Q: A tryptophan sits among arginines on one helix of the target, UPF0235 protein MAMC_01972 from Verrucomicrobiota. How does this 82-residue minibinder meet it?

Target: MKGKETKSTQPSRSHSNRLIVRVVPNARRTEIAGGGDGVVRVRLQAPATEGRANEELIRFLAEVFGTRRSRVVLVRGEKAREKCLEIREWQGNGESAEGYAVRWAERAAALRGGSR

Starting binder: PSAKIRKLMQEGIDEVEKNASGEAREELISLVEKMVEDPDETFSQIREYLMSHDFPPEFAQELQYIMFVLREQIAEEAAAAQ

Structure prediction before any mutation:
Amino acid sequence: MKGKETKSTQPSRSHSNRLIVRVVPNARRTEIAGGGDGVVRVRLQAPATEGRANEELIRFLAEVFGTRRSRVVLVRGEKAREKCLEIREWQGNGESAEGYAVRWAERAAALRGGSR
Amino acid sequence: PSAKIRKLMQEGIDEVEKNASGEAREELISLVEKMVEDPDETFSQIREYLMSHDFPPEFAQELQYIMFVLREQIAEEAAAAQ
């Protein structure tokens, strides 16, 4: 009886403090536009050029996670639309960083829109 | 300030009043009220205050959340008024 999950031949993606982000630069405002299935989509009020989008993303995620910018580390994808970030020392209490970000976005939408 | 900004400020004040007392309550309310005048600097000060004090995590996160949305609303209205 296998009581533990065998690794499914993938690198560990279950780090609760990491998230995969797909960025859309040149937006009117910085916001989480959606998420699920392991990818969080983020619109950035920043140009696509050079590290501007990365700087804005890091600043934004530090605010979302309530932590310092130095704890938001771009692990992969410096020049790509799809990036992997680690929120160092973030404690999720059973919630992944991805799950937290989606929940954050749902609350922001409720406050911003007053949707019915 | 617009009705939407006033509503967000009141939500921030209400959150502080539910969760903080004494000096912390007064400091945080003062900071929420300053958001309209200097939103970027004041938001940074709120984050710093919350990170340097021992508040329940849910309160700290919710207040920062309301203030984030407030800062964005202020910026959006300032841009529209240019």

A: The tryptophan is W104, and the binder's fourth helix lays Y65 and F68 against it. The binder's third helix covers the target's E63, T67 and R68, while its first reaches the target's R112. Every structure and shift in binding described here is computed rather than measured. Each mutant is compared with the parent sequence, meaning the best design so far.

Q: How is binding affected by E48→R, Q64→H and E72→P in the binder?

A: Very negatively, by prediction, and the mutant has no reliable placement on the target. E48, on helix 3, forms a salt bridge with the target's R68, which an arginine would probably repel. Q64 and E72 only graze the target, but proline at 72 could distort helix 4. The three effects cannot be separated.

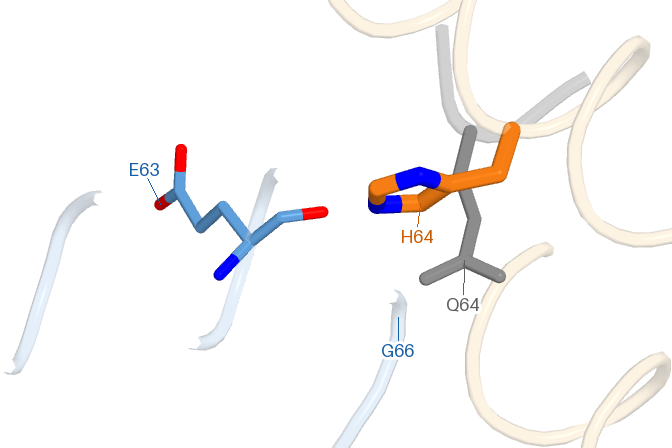
Q64→H near the target's E63 and G66, with the old side chain gray, the new one orange and target residues blue. These views use one predicted model apiece and draw its polar contacts as dashes; a bond that most other predictions lack is treated as absent in the text.

Q: Which direction does binding move with E48→F, F68→L and R71→V?

A: Steeply downward in the prediction, with the bound arrangement left uncertain. The parent's E48 and R71 pair with the target's R68 and E63, respectively, and its F68 rests against the target's F60, E63 and W104. Two charges and that aromatic ring disappear together, so any of them may matter.

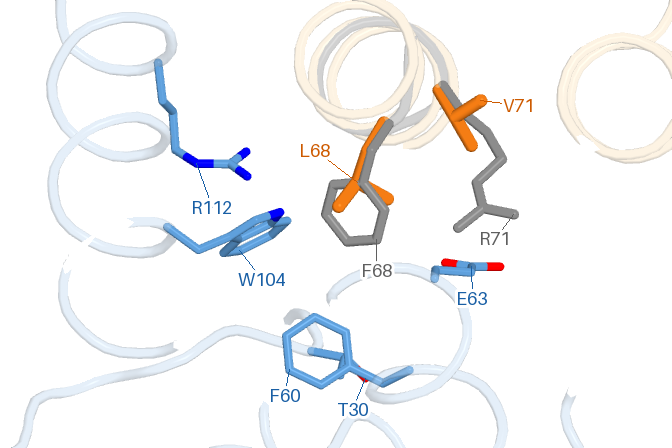
F68→L and R71→V, overlaid on the parent's pose, with the target's F60, E63 and W104.

Q: Is the E72→Y mutant a poorer binder than the parent sequence?

A: Yes, it is predicted to be poorer. E72 only brushes the target's R29, T30 and R112, but two of those are positively charged. An acid may suit that neighborhood better than a bulky neutral ring, although the tyrosine cannot be placed with confidence.

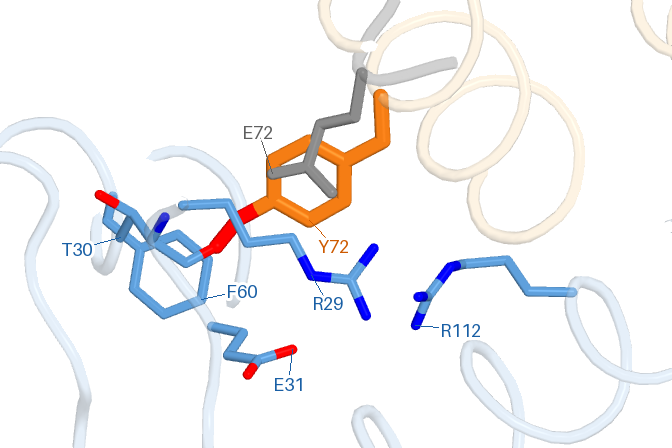
E72→Y beside the target's R29, T30 and R112.

Q: What would you expect from R71→H?

A: Expect much weaker binding. R71 reaches from helix 4 to form a salt bridge with the target's E63. Histidine is shorter and mostly uncharged, so it probably cannot keep that pairing. No dependable structure shows what it does instead.

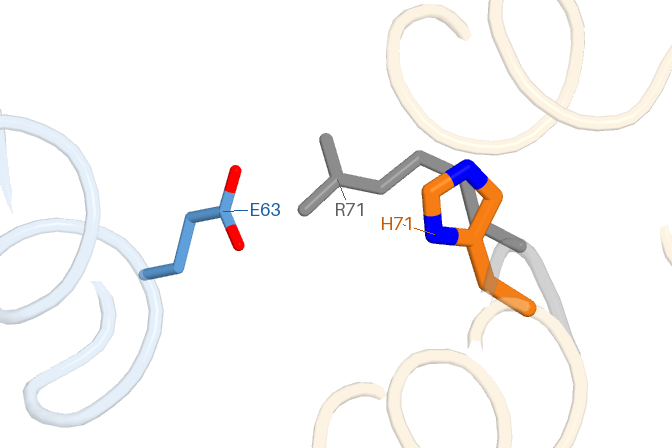
R71→H with the target's E63.

Q: Would you label F43→K a gain, a loss or neutral?

A: A large predicted loss. F43, on helix 3, lies against the target's E63. Lysine might seem a natural partner for that glutamate, yet the mutant finds no convincing fit. The position may need a broad nonpolar surface more than an opposite charge.

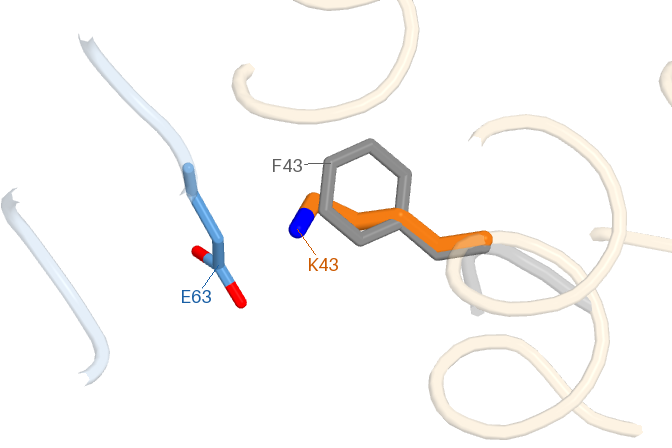
F43→K, overlaid on the parent's pose, beside the target's E63.

Q: Suppose someone swaps in R47→V. Is that an upgrade?

A: No, a severe downgrade as modelled. From helix 3, R47 hydrogen-bonds to the backbone of the target's A62 and T67 and leans on E63 there. Valine cannot make those bonds, but its branched side chain is also a poor helix former. With the mutant's placement unresolved, the lost bonds are not necessarily the cause.

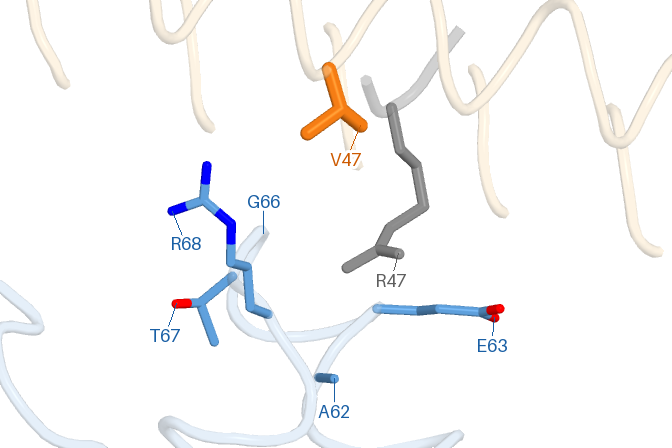
R47→V with the target's A62, E63 and T67.

Q: How is binding affected by K7→E?

A: Positively, according to the prediction, and this mutant becomes the parent sequence. Position 7, on helix 1, has no lasting target contact as either lysine or glutamate. The binder's nearby K4, however, gains a hydrogen bond to the backbone of the target's L111. The acid may help position K4, or make the binder's overall charge more agreeable to an arginine-rich site.

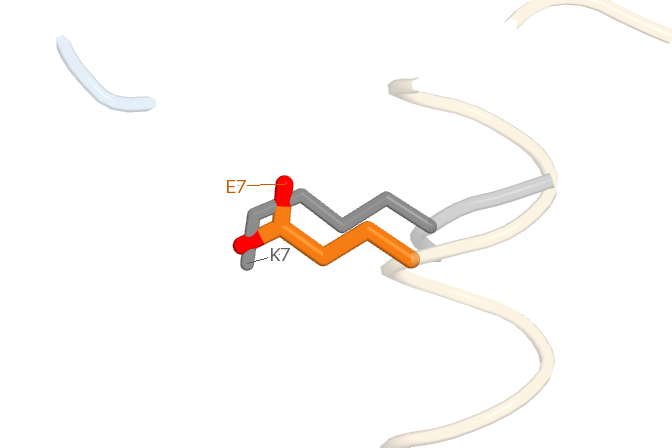
K7→E, with no target residue close enough to be drawn.

Q: Which way does binding move with F43→V, E48→P and Q64→S?

A: Far downward, as computed, and no trustworthy complex emerges. The changes remove the ring that lies on the target's E63 and the acid that pairs with its R68, and shorten a glutamine that skims its E63 and G66. Proline may also disrupt the binder's helix 3.

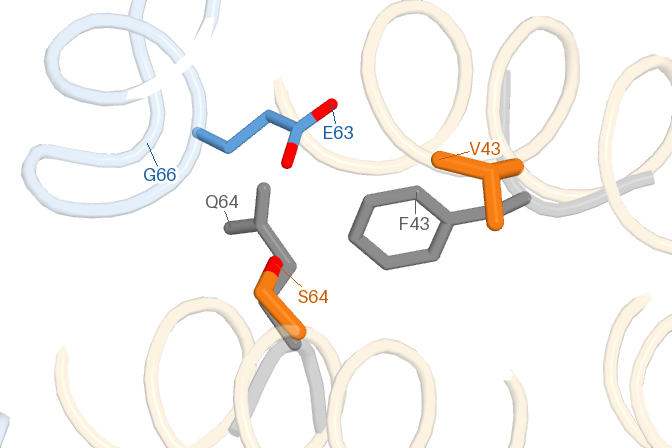
Q64→S and F43→V, overlaid on the parent's pose, near the target's E63 and G66.

Q: Is the mutant with E11→A, M51→S and Q61→M a poorer binder than the parent sequence?

A: Yes, far poorer by prediction, with its position on the target in doubt. The parent's M51 sits against the target's T67 and R68, and its Q61 against the target's Y100. Serine is probably too short to replace the first, and methionine lacks the polar tip of the second. The binder's E11 hardly meets the target's L111, but its share is unknown too.

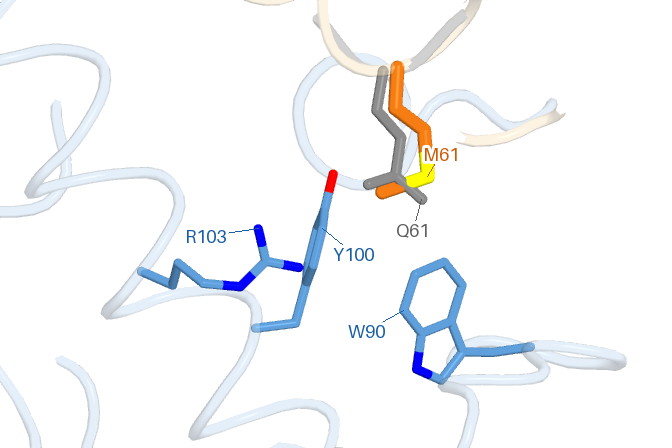
Q61→M among the target's W90, Y100 and R103.

Q: What would you expect if R47→P, E48→L and I66→L are applied together?

A: Expect much weaker binding. Proline removes R47's hydrogen bonds and could kink helix 3, while leucine at 48 cannot form the salt bridge to the target's R68. I66→L reshapes a side chain that touches the target's L111. The modelled complex is too uncertain to show which matters most.

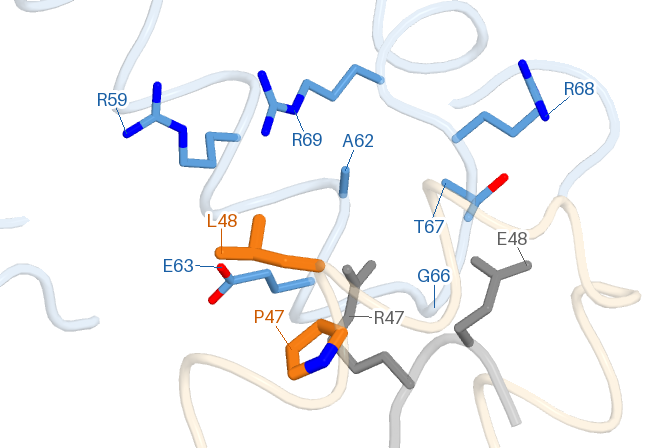
R47→P and E48→L facing the target's A62, E63, T67 and R68.

Q: Gain, loss or neutral for E72→M?

A: Loss, and a large one in the prediction. In the current parent sequence, E72 forms a salt bridge with the target's R112. Methionine offers length without charge, and the mutant has no settled pose. Since tyrosine also fares worse here, the negative charge seems to be what counts.

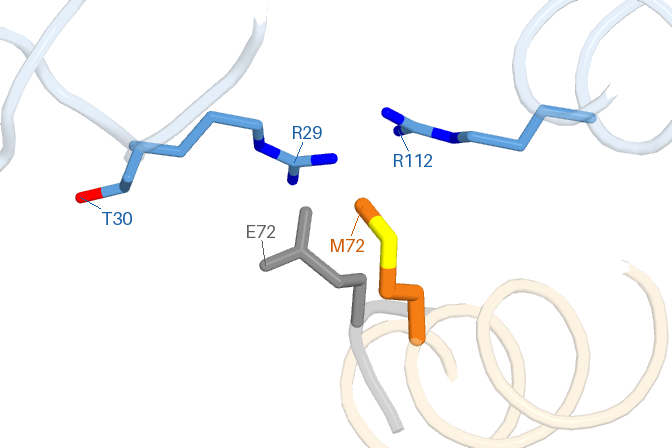
E72→M near the target's R29, T30 and R112.

Q: Would swapping in K4→L be an upgrade?

A: No, a major predicted downgrade. K4 lies along the target's R112 and hydrogen-bonds to the backbone of its L111, near the end of a helix. Exposed carbonyls at a helix end generally welcome a positive amine. Leucine has none, which may explain why no clear binding arrangement appears.

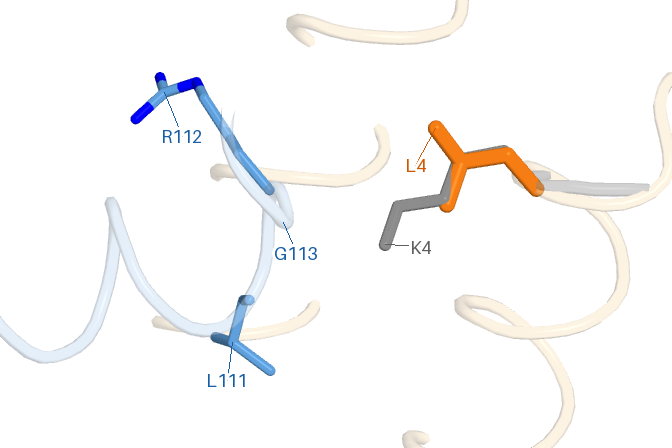
K4→L, overlaid on the parent's pose, by the target's L111, R112 and G113.

Q: How does F68→H affect binding?

A: Very negatively, as modelled. The parent's F68 contacts both F60 and W104 of the target, spanning two helices. Histidine keeps the tryptophan contact but loses the other. A smaller, more polar ring apparently serves this aromatic patch poorly.

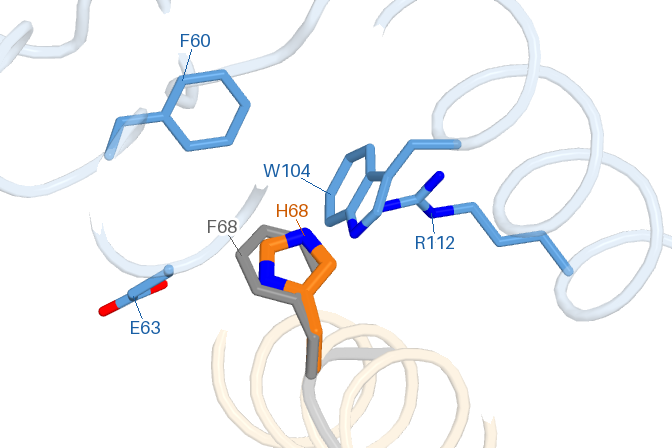
F68→H with the target's F60, E63, W104 and R112.

Q: In which direction do M51→D, Q61→S and E72→S take binding?

A: Sharply downward in the prediction, leaving no credible pose. Aspartate replaces the methionine lying on the target's T67 and R68, and the serines probably fall short of its Y100 and R112. Any attraction between the new acid and the target's R68 seems insufficient to offset these combined losses.

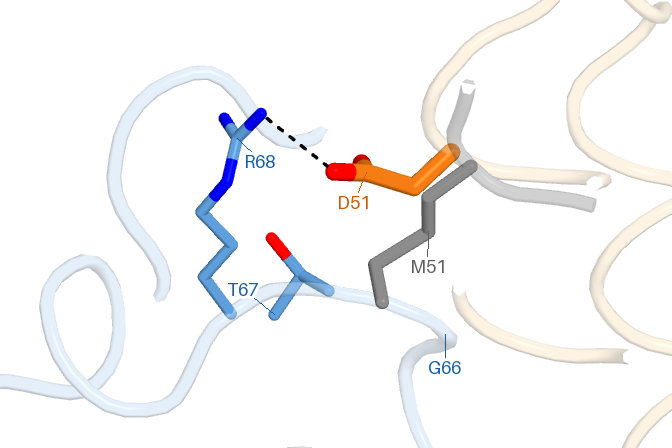
M51→D beside the target's G66, T67 and R68.

Q: Is the mutant with E37→D, R47→A and Y65→A a poorer binder than the parent sequence?

A: No, it is predicted to be far better, and all three changes enter the parent sequence. The contacts at these positions do not explain it. Position 37, on helix 2, has no steady target contact before or after. A47 gives up arginine's backbone hydrogen bonds, and A65 only grazes the target's W104 and L111, whereas tyrosine presses on its W104 and R107.

Alanine favors helices, and less bulk might let the surfaces settle together. Helix preference would also fit the poor showing of valine at 47, but no single change can take the credit.

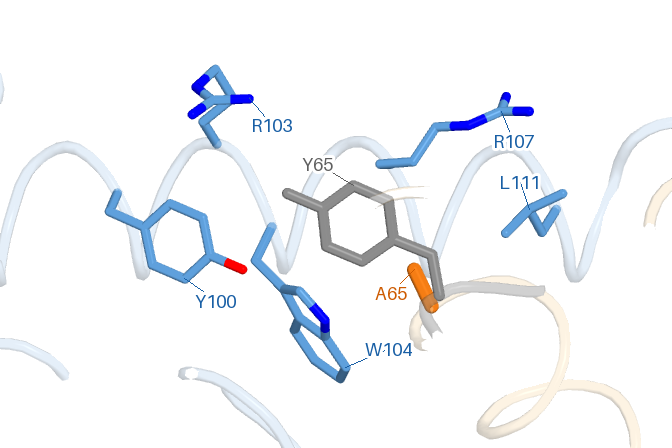
Y65→A opposite the target's W104, R107 and L111.

Q: What would you expect with K4→D, F43→H and Q61→Y?

A: Expect far weaker binding. Y61 keeps the contact with the target's Y100 and adds its R103, W104 and R107, including a hydrogen bond to the R103 backbone. But D4 loses lysine's hold on the target's L111 and R112, and H43 scarcely reaches the target's E63. Those losses may outweigh the new contacts, or the tyrosine may be no help itself.

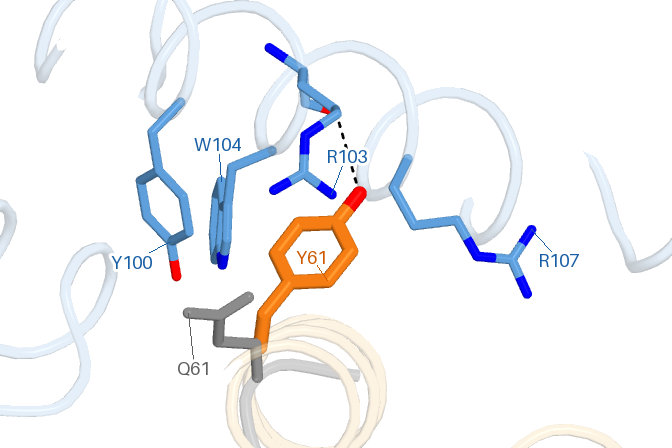
Q61→Y with the target's Y100, R103, W104 and R107.

Q: How would you label E48→W, R71→D and E76→Q: gain, loss or neutral?

A: A heavy computed loss, with no well-defined complex. The three parent residues form salt bridges with the target's R68, E63 and R29, respectively. R71 also lies near a like charge, the target's R59, but aspartate would probably trade that repulsion for one with the target's E63.

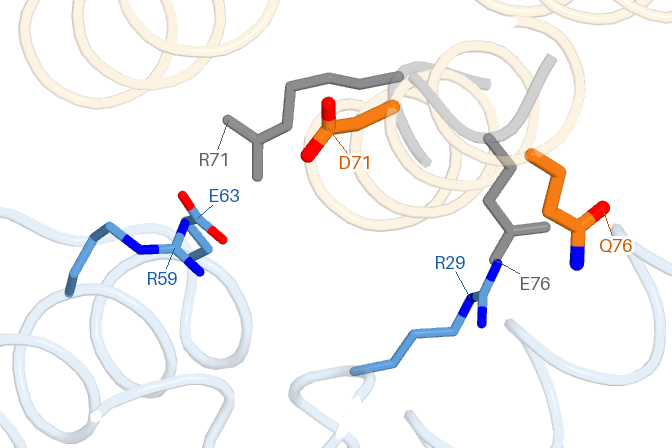
R71→D and E76→Q with the target's R29, R59 and E63.

Q: Suppose someone swaps in E11→P, A65→L and R71→M. Would that be an upgrade?

A: No, a steep downgrade is predicted. L65 nestles against the target's W104, R107, A108 and L111, but M71 gives up the salt bridge to the target's E63. P11 loses a faint contact with the target's R107 and may disturb helix 1, where the binder's K4 no longer rests on the target's R112. Leucine's own effect remains unknown.

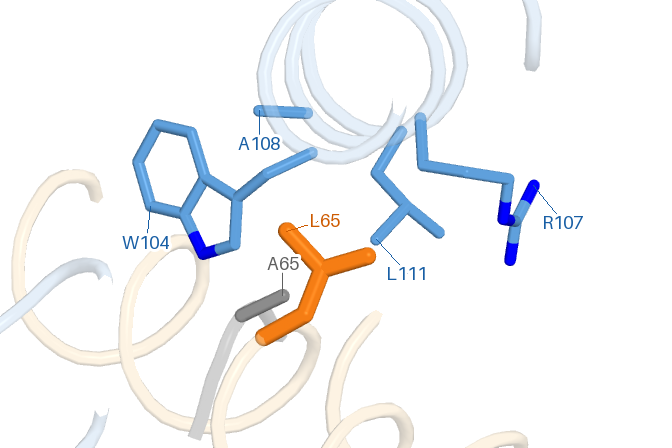
A65→L among the target's W104, R107, A108 and L111.

Q: Which design ranks highest overall?

A: The one carrying K7→E, E37→D, R47→A and Y65→A. It is predicted to bind far better than the starting binder, and its interface is modelled with confidence.

Its sequence: PSAKIRELMQEGIDEVEKNASGEAREELISLVEKMVDDPDETFSQIAEYLMSHDFPPEFAQELQAIMFVLREQIAEEAAAAQ

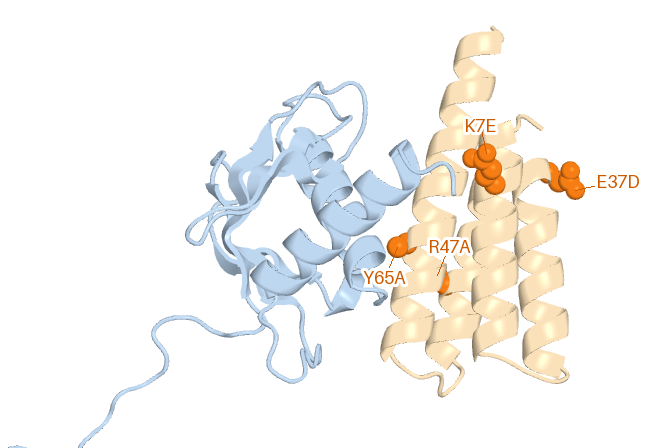
The whole final complex, with the target pale blue, the binder pale orange and side chains that differ from the start as orange spheres.

Q: What does this target want from a binder?

A: The predictions favor a nonpolar center bordered by matching charges. On binder helix 4, F68 supplies a hydrophobic ring for the target's F60 and W104, while I66 and V69 cover the target's L111. On helix 3, F43 lays a ring on the target's E63, and M51 extends a long nonpolar chain over the target's T67 and R68.

At the border, single changes support lysine at binder position 4 for the target's helix end, arginine at 71 for its E63, and glutamate at 72 for its R29 and R112. The binder's E48, E62 and E76 pair with the target's R68, R107 and R29, and its Q61 meets the target's Y100, though no mutant isolates these contributions.

The predictions also favor glutamate at binder position 7 and, as a set, aspartate at 37 with alanines at 47 and 65. They argue against removing the charges at 4, 71 or 72, putting polar residues at 43 or 68, and probably placing proline within the helices. Extra contacts at one position do not guarantee better predicted binding when others are lost.